# Substitutions in a minibinder against the tape measure chaperone

The target is the tape measure chaperone.

Target sequence: MSISISAIKAKTDKKYEVTLNYPGVAGFEVTLRYTPNHVLTRIMERSEKIIMVNGRAQGRESDVPKFCEAIAEEAMVSWEGLTVKKLADLILVDLEGSGVEDLDAEVPFSLANAADLLKECPAFMEFVTGSMTDIGNFRTI

Starting minibinder sequence: ERRLFEELRIYFDEENDRIVVEVRLPGGDVKYFVFPKNARKERYSLSYIIRLVLFRIRVRYGDDR

Here is the predicted structure of the unmutated complex.
């Protein structure tokens, strides 16, 4: 009898999750699901198409909304503590023109809101994709 | 730590209304990443485009993968 890594993985039914504080924004916590690099690569491939650049060279055209939605769906579970005020520290918005009167109101987690934040805030995209692929975040010490 | 690229160019392809990021990798290979019209600077900042391209290069062509 030989040990098969694929057989062991096929019987693994656990999803590994971690809650991390977003760096530099006190009280903003994000709960992520472990997403190995090969899944991330698959997400990248599914959100691209091959096109011609300069008439002859192959390029990869990105569908950024589709990429962000797939990242949120695969790797993001929830967040807490993202107030309207904190959102304004992460992206460029006109809070006065928005009609939102309570800056302490929380932006609820949803796939749509998560995908939008990933699109609008490069630092958040890097935090999520870097944290979700780092197996060390999901291990017990 | 290895360098991810030797040269990166960004230009607007007006004829096709798209942003093109041209990257010369270590070893001389050139790769093209394209963002459509709705990737205007206000919607997808240049910083975001550059970070996304560098991220994709690291995932796809990085040695530590």
């Amino acid at each position: 009898m030989s040990i098969s890594i694929s057989a062991i993985k096929a019987k693994t039914d656990k999803k590994y999750e971690v809650t991390l504080n977003y760096p530099g924004v006190a009280g903003f916590e994000v709960t992520l699901r472990y997403t190995p690099n090969h899944v991330l690569t698959r997400i990248m491939e599914r959100s691209e198409k091959i096109i011609m650049v300069n008439g002859r060279a192959q390029g990869r055209e990105s569908d950024v909304p589709k990429f962000c939605e797939a990242i949120a769906e695969e790797a993001m579970v929830s967040w807490e503590g993202l107030t309207v005020k904190k959102l304004a520290d992460l992206i460029l918005v006109d809070l006065e023109g928005s009609g939102v009167e309570d800056l302490d109101a929380e932006v609820p987690f949803s796939l749509a809101n998560a995908a939008d934040l990933l699109k609008e805030c490069p630092a958040f995209m890097e935090f999520v994709t870097g944290s979700m692929t780092d197996i060390g975040n999901f291990r017990t010490i | 730590e290895r360098r991810l690229f030797e040269e990166l160019r960004i230009y607007f392809d007006e004829e096709n209304d798209r942003i093109v990021v041209e990257v010369r990798l270590p070893g001389g290979d050139v790769k093209y990443f394209v963002f459509p019209k709705n990737a205007r600077k206000e919607r997808y900042s240049l910083s975001y485009i550059i970070r996304l391209v560098l991220f994709r290069i690291r995932v796809r062509y990085g040695d530590d993968r």

All structures and effects on binding described here are computed predictions, not measurements.

## 1. R51V

Binder Arg51 lies in the helix, and its contacts are unknown because the starting design cannot be placed reliably on the target. R51V ranks far better and becomes the parent sequence. Val51 rests against target Glu126. A short, nonpolar side chain probably lets the helix settle more closely than a long, flexible arginine does.

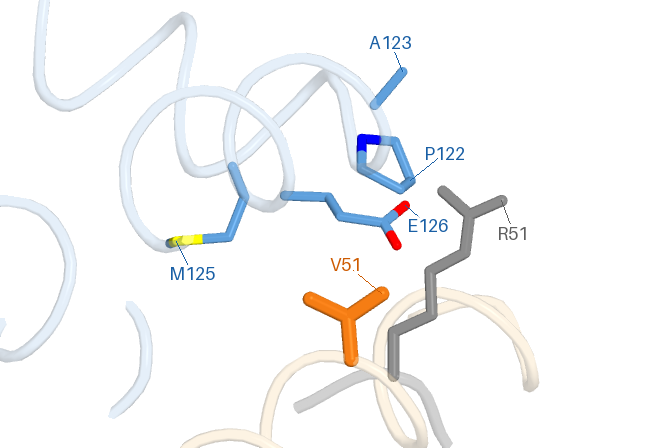
R51V near target Pro122, Ala123, Met125 and Glu126, with the old side chain in gray, the new one in orange and target residues in blue. Only one of the repeated predictions is pictured each time, with dashes for its possible hydrogen bonds; some don't hold up in repeat predictions, and the text doesn't count them.

## 2. V34Q

Val34, in the binder's third strand, touches target Ile51 and Glu61 and hydrogen-bonds, backbone to backbone, with target Arg60 and Ser62. V34Q is predicted to be very harmful and is dropped. No dependable binding mode remains, suggesting that the strand pairing relies on valine's nonpolar, β-branched side chain.

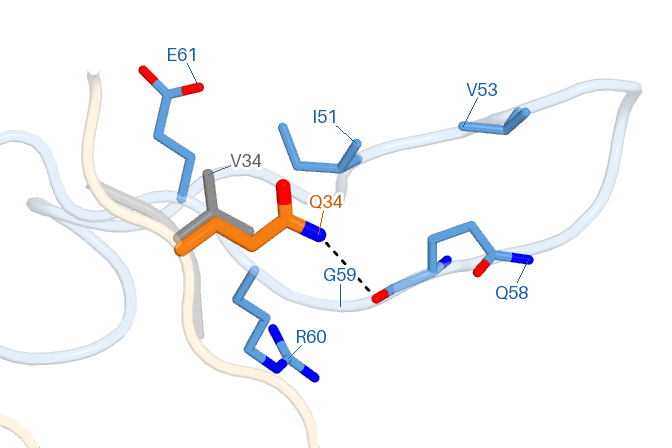
V34Q beside target Ile51, Val53, Arg60 and Glu61.

## 3. Y32E+Y44F+Y48F

Binder Tyr32, in the third strand, lies against target Val53 and Ala57 and pairs with the backbone of target Arg60. The binder's loop residue Tyr44 touches target Val64. Its helical Tyr48 contacts target Val64, Lys119, Pro122 and Met125 and hydrogen-bonds to the Leu118 backbone.

Y32E+Y44F+Y48F ranks far worse, so the parent sequence stays. The variant's placement is uncertain. Losing the Tyr32 ring or the Tyr48 hydroxyl could be responsible, but the effects cannot be separated.

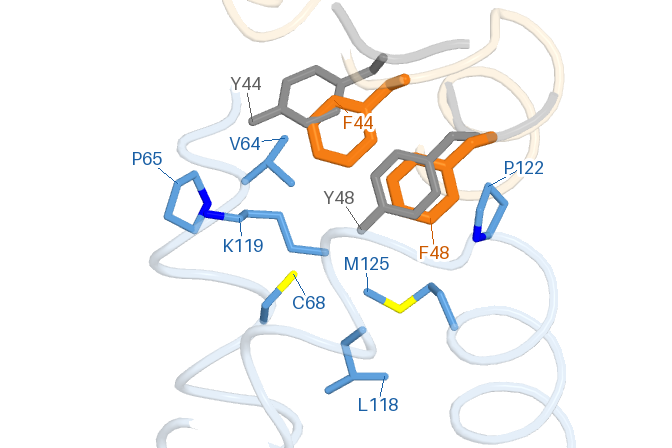
Y48F and Y44F, overlaid on the parent's pose, near target Val64, Leu118, Lys119, Pro122 and Met125.

## 4. Y48Q

Y48Q alone replaces the binder ring that sits among target Val64, Lys119, Pro122 and Met125 and bonds to Leu118. The variant is predicted to bind much more weakly and is not kept. Gln48 retains the Pro122 contact and hydrogen-bonds to the Lys119 backbone, while binder Arg56 loses target Phe67. A hydrogen bond apparently cannot make up for the lost aromatic packing.

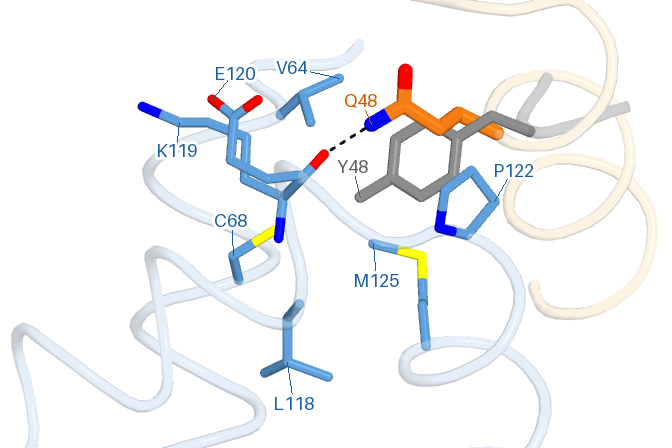
Y48Q among target Val64, Leu118, Lys119, Pro122 and Met125.

## 5. F55Y+V59Y

On the binder helix, Phe55 contacts target Leu40, Phe67, Thr129 and Met132, and Val59 contacts target Leu40 and Met44. F55Y+V59Y is predicted to destabilize the complex severely and is discarded. The binder no longer docks convincingly. This largely nonpolar surface may not accommodate a hydroxyl at position 55, a large ring at 59, or both.

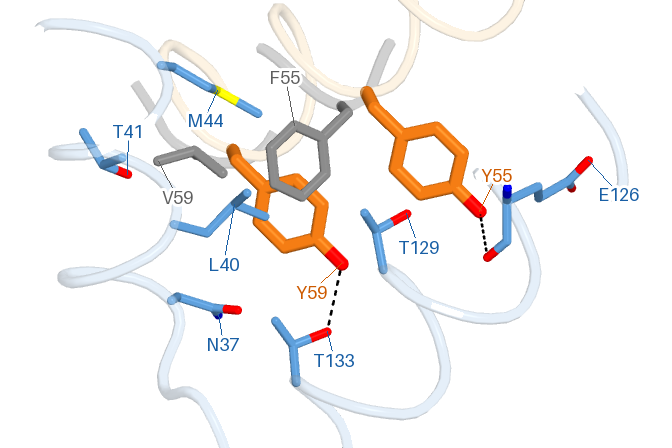
F55Y+V59Y facing target Asn37, Leu40, Met44 and Thr129.

## 6. R18M+L52M+R60A

Arg18, in the binder's second strand, hydrogen-bonds to the backbone of target Met52. In the helix, binder Leu52 touches target Val64, Phe67 and Met125. Binder Arg60 forms a salt bridge with target Glu48 and lies against target Met44 and the target's own, like-charged Arg60.

R18M+L52M+R60A ranks much worse and is set aside. Met18 only grazes target Ile51, binder Met52 keeps just Phe67, and Ala60 has no lasting contact. Each position gives something up, so the cost may be shared.

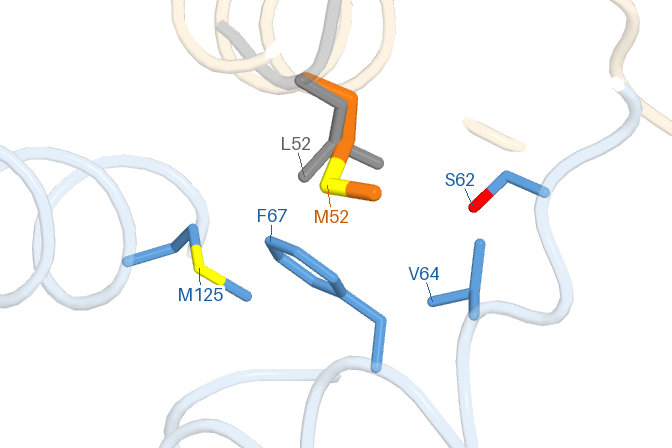
L52M with target Ser62, Val64, Phe67 and Met125.

## 7. A39E+R56F

Binder Ala39, in a loop, has no persistent contact. Binder Arg56, in the helix, touches target Met44 and Phe67, forms a salt bridge with Glu48 and hydrogen-bonds to Ser62. A39E+R56F is predicted to be helpful, and both substitutions enter the parent sequence.

Phe56 keeps the Met44 and Phe67 packing without the polar bonds, while Glu39 stays clear of the target. A ring plausibly suits these hydrophobic neighbors better than arginine, although neither substitution is tested alone.

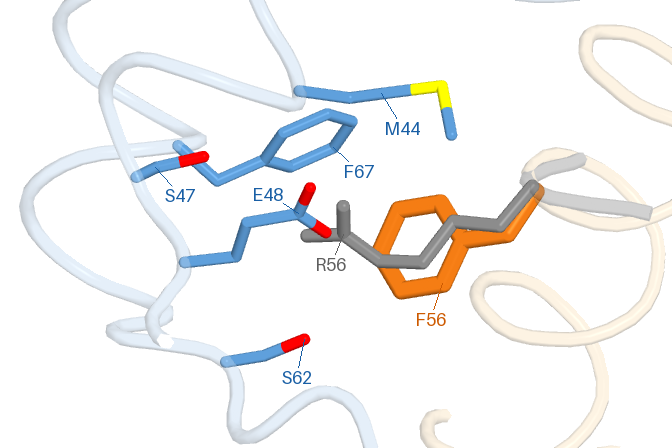
R56F near target Met44, Glu48, Ser62 and Phe67.

## 8. L52W

L52W enlarges the binder helix residue that meets target Val64, Phe67 and Met125. Predicted binding is much weaker, and leucine stays. Trp52 adds target Cys68 and nearby helix residues gain contacts, but binder Val34 loses its backbone bond to target Ser62, and binder Phe35 leaves Ser62 and Val64. The bulky indole seems to gain packing at the expense of strand pairing.

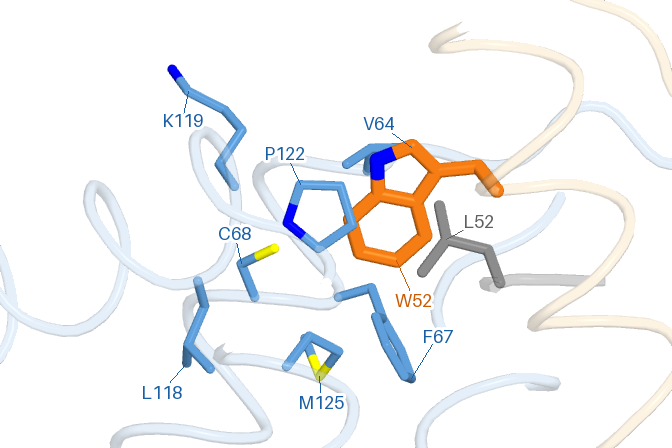
L52W among target Val64, Phe67, Cys68 and Met125.

## 9. E42Y+F56Q+R60W

The binder's loop residue Glu42 forms a salt bridge with target Lys119. Its Phe56 covers target Met44 and Phe67, and its Arg60 reaches target Met44, Glu48 and Arg60. E42Y+F56Q+R60W ranks far worse and is rejected. Without a reliable model of the complex, the cause is unclear, though polar glutamine on a hydrophobic patch is one candidate.

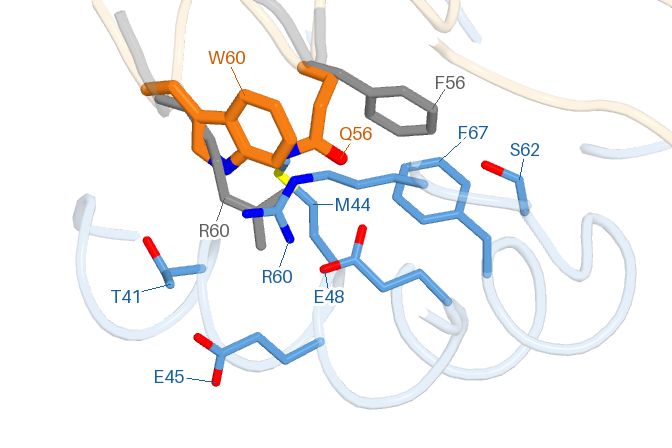
R60W and F56Q, overlaid on the parent's pose, near target Met44, Glu48, Arg60 and Phe67.

## 10. F55L

In the current parent sequence, helical Phe55 touches target Leu40, Phe67 and Thr129. F55L is predicted to be harmless, ranking about level, and is not adopted. Leu55 loses Leu40, while binder Tyr48 gains packing with target Leu118 and Cys121, and binder Val59 with target Thr41. Position 55 appears to need a hydrophobic side chain, but not necessarily a ring.

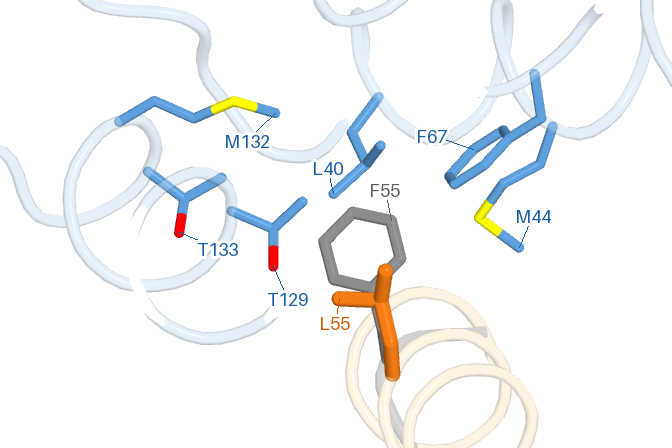
F55L beside target Leu40, Phe67, Thr129 and Met132.

## 11. I10V+E42Y+R60L

Ile10, in the binder's first strand, has no regular target partner, whereas binder Glu42 and Arg60 form salt bridges with target Lys119 and Glu48, respectively. I10V+E42Y+R60L ranks worse and is not retained. Val10 remains out of contact, Tyr42 meets target Pro65, and Leu60 still touches target Met44 and Arg60. Packing may not compensate for the charges removed.

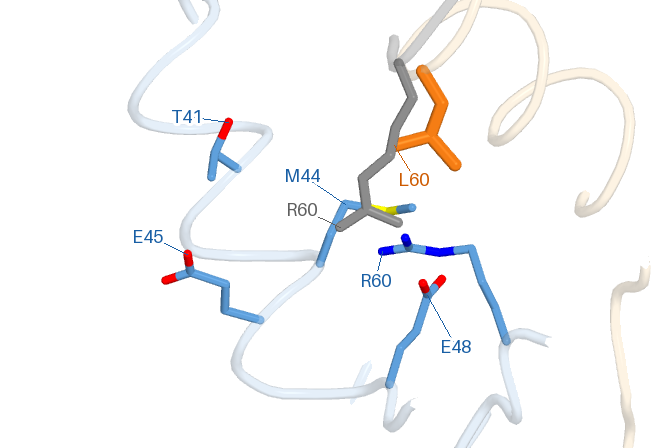
R60L near target Met44, Glu45, Glu48 and Arg60.

## 12. S47A+R60E

In the binder helix, Ser47 brushes target Pro122, and Arg60 sits by target Met44, Glu48 and Arg60. The prediction for S47A+R60E is weaker binding, leaving the parent sequence unchanged. Ala47 makes no stable contact. Glu60 forms a salt bridge with target Arg60 but lies close to target Glu48, whose repulsion may outweigh the new attraction.

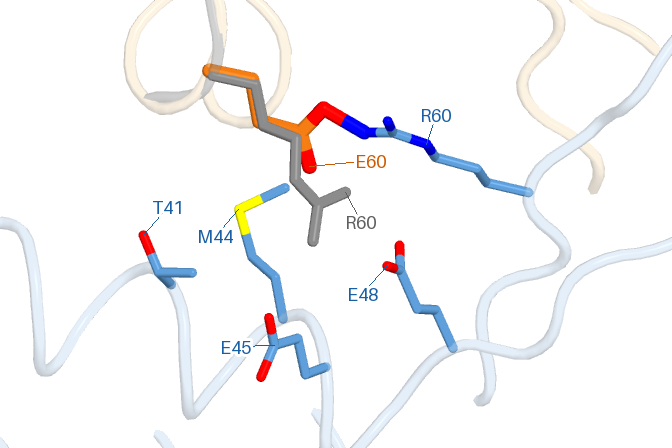
R60E with target Met44, Glu45, Glu48 and Arg60.

## 13. F33Y+K41G+S47E

Binder Phe33, in the third strand, skims target Arg60. The binder's loop residue Lys41 has no consistent contact, and its helical Ser47 lightly touches target Pro122. F33Y+K41G+S47E is predicted to bind much more tightly and becomes the parent sequence.

Tyr33 and Glu47 now sit against target Arg60 and Pro122, respectively. Binder Tyr11 gains a hydrogen bond to target Asn54, and binder Tyr48 and Val51 gain packing with target Leu118 and Met125. Binder Glu42 loses its salt bridge, which thus appears dispensable. Closer seating of both sheet and helix may explain the gain, but no single substitution can be credited.

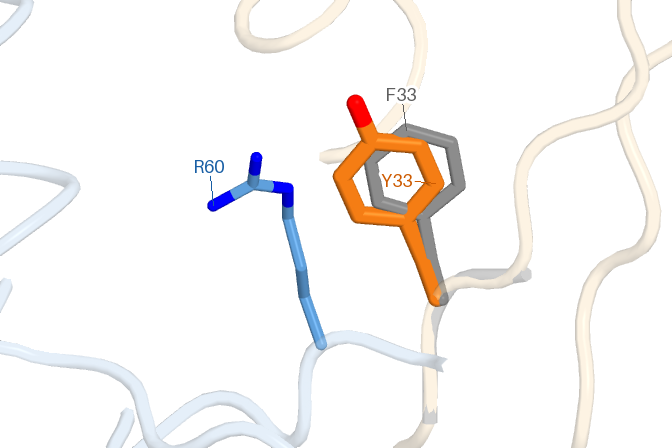
F33Y beside target Arg60.

## 14. V20Y+E39Y+R40W

Val20, in the binder's second strand, grazes target Val53. In the binder loop, Glu39 marginally contacts target Pro65 and Lys119, and Arg40 forms a salt bridge with target Glu120. V20Y+E39Y+R40W is predicted to be harmful and is dropped.

Tyr20 presses against Val53, but Tyr39 loses contact and Trp40 scarcely reaches Glu120. Binder Arg18 trades its bond to target Met52 for a salt bridge with Glu61. Losing the charge pair with Glu120 may contribute to the decline.

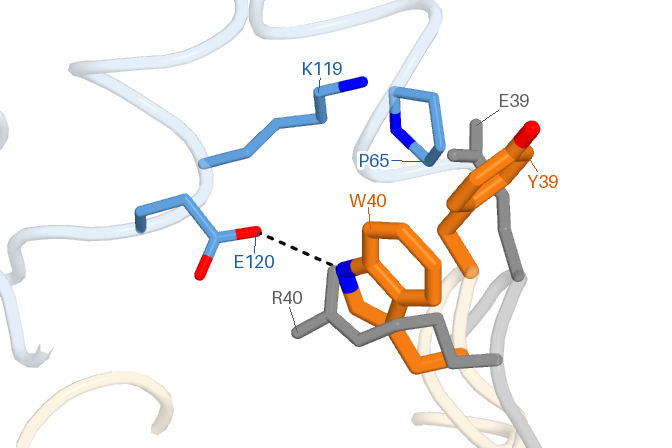
E39Y and R40W near target Pro65, Lys119 and Glu120.

## 15. R60K

R60K preserves the charge of the binder helix residue that contacts target Met44, Glu48 and Arg60. The ranking is essentially unchanged, and arginine stays. Lys60 touches Met44 and remains near target Arg60, but lacks the Glu48 salt bridge. Positive charge here may therefore matter more than that particular bond.

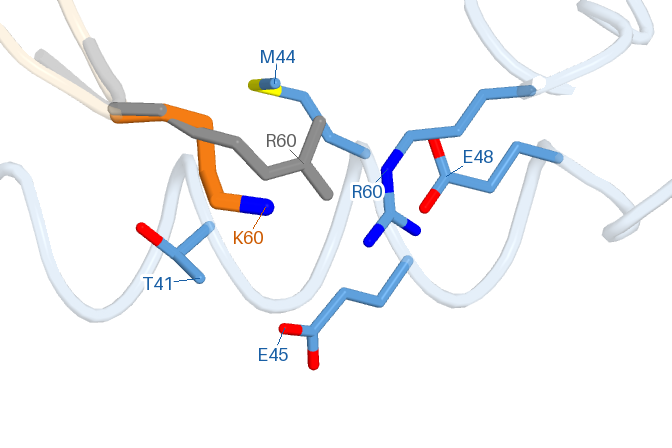
R60K facing target Met44, Glu45, Glu48 and Arg60.

## 16. Y44E+F56L

The binder's loop residue Tyr44 rests on target Val64, and its helical Phe56 on target Met44 and Phe67. Y44E+F56L is predicted to destabilize the complex greatly and is not kept. No trustworthy binding mode emerges. A charge beside Val64, reduced hydrophobic coverage at position 56, or both could account for this.

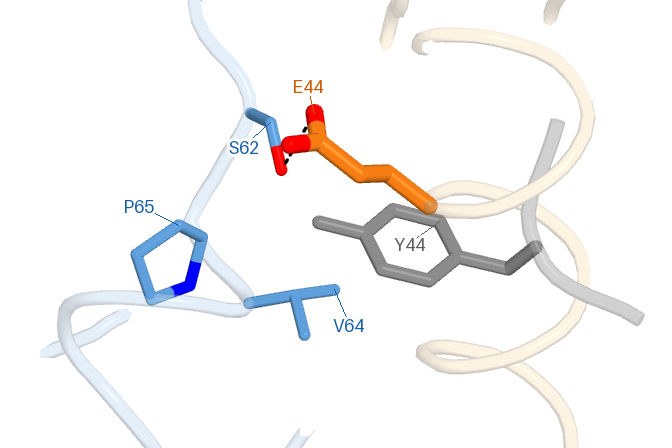
Y44E near target Ser62, Val64 and Pro65.

## The resulting design and what the predictions favor

The best-ranked design carries F33Y+A39E+K41G+S47E+R51V+R56F. It ranks far better than the starting design, and its interface is predicted with confidence.

Final minibinder sequence: ERRLFEELRIYFDEENDRIVVEVRLPGGDVKYYVFPKNERGERYSLEYIIVLVLFFIRVRYGDDR

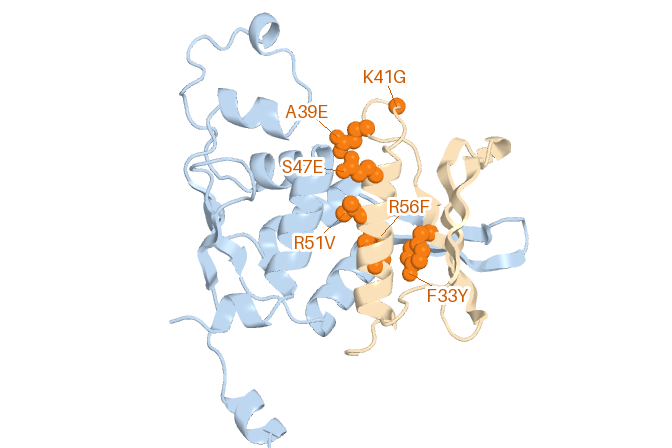
The whole final complex, with the target in pale blue, the binder in pale orange and side chains that differ from the start as orange spheres.

The predictions favor a binder strand that pairs with the backbone of target Arg60 and Ser62. Binder Tyr32 and the nonpolar, β-branched Val34 make these bonds, with aromatic support from Tyr33 and Phe35. In the adjoining binder loop, the favored design keeps Arg40 paired with target Glu120 and Tyr44 on target Val64.

On the binder helix, they favor a closely fitted hydrophobic face against target Leu40, Met44, Phe67 and Met125: valine at 51 and 59, leucine at 52, phenylalanine or leucine at 55, and phenylalanine at 56. Binder Tyr48 supplies both ring packing and a hydrogen bond to the target backbone, while position 60 does best with arginine or lysine.

The predictions disfavor glutamine at binder positions 34 and 48 and tryptophan at 52. With less certainty, because those substitutions come in groups, they also disfavor added polarity on the helix's hydrophobic face and loss of the positive charge at 60. Extra packing is unlikely to help if it disturbs the strand pairing.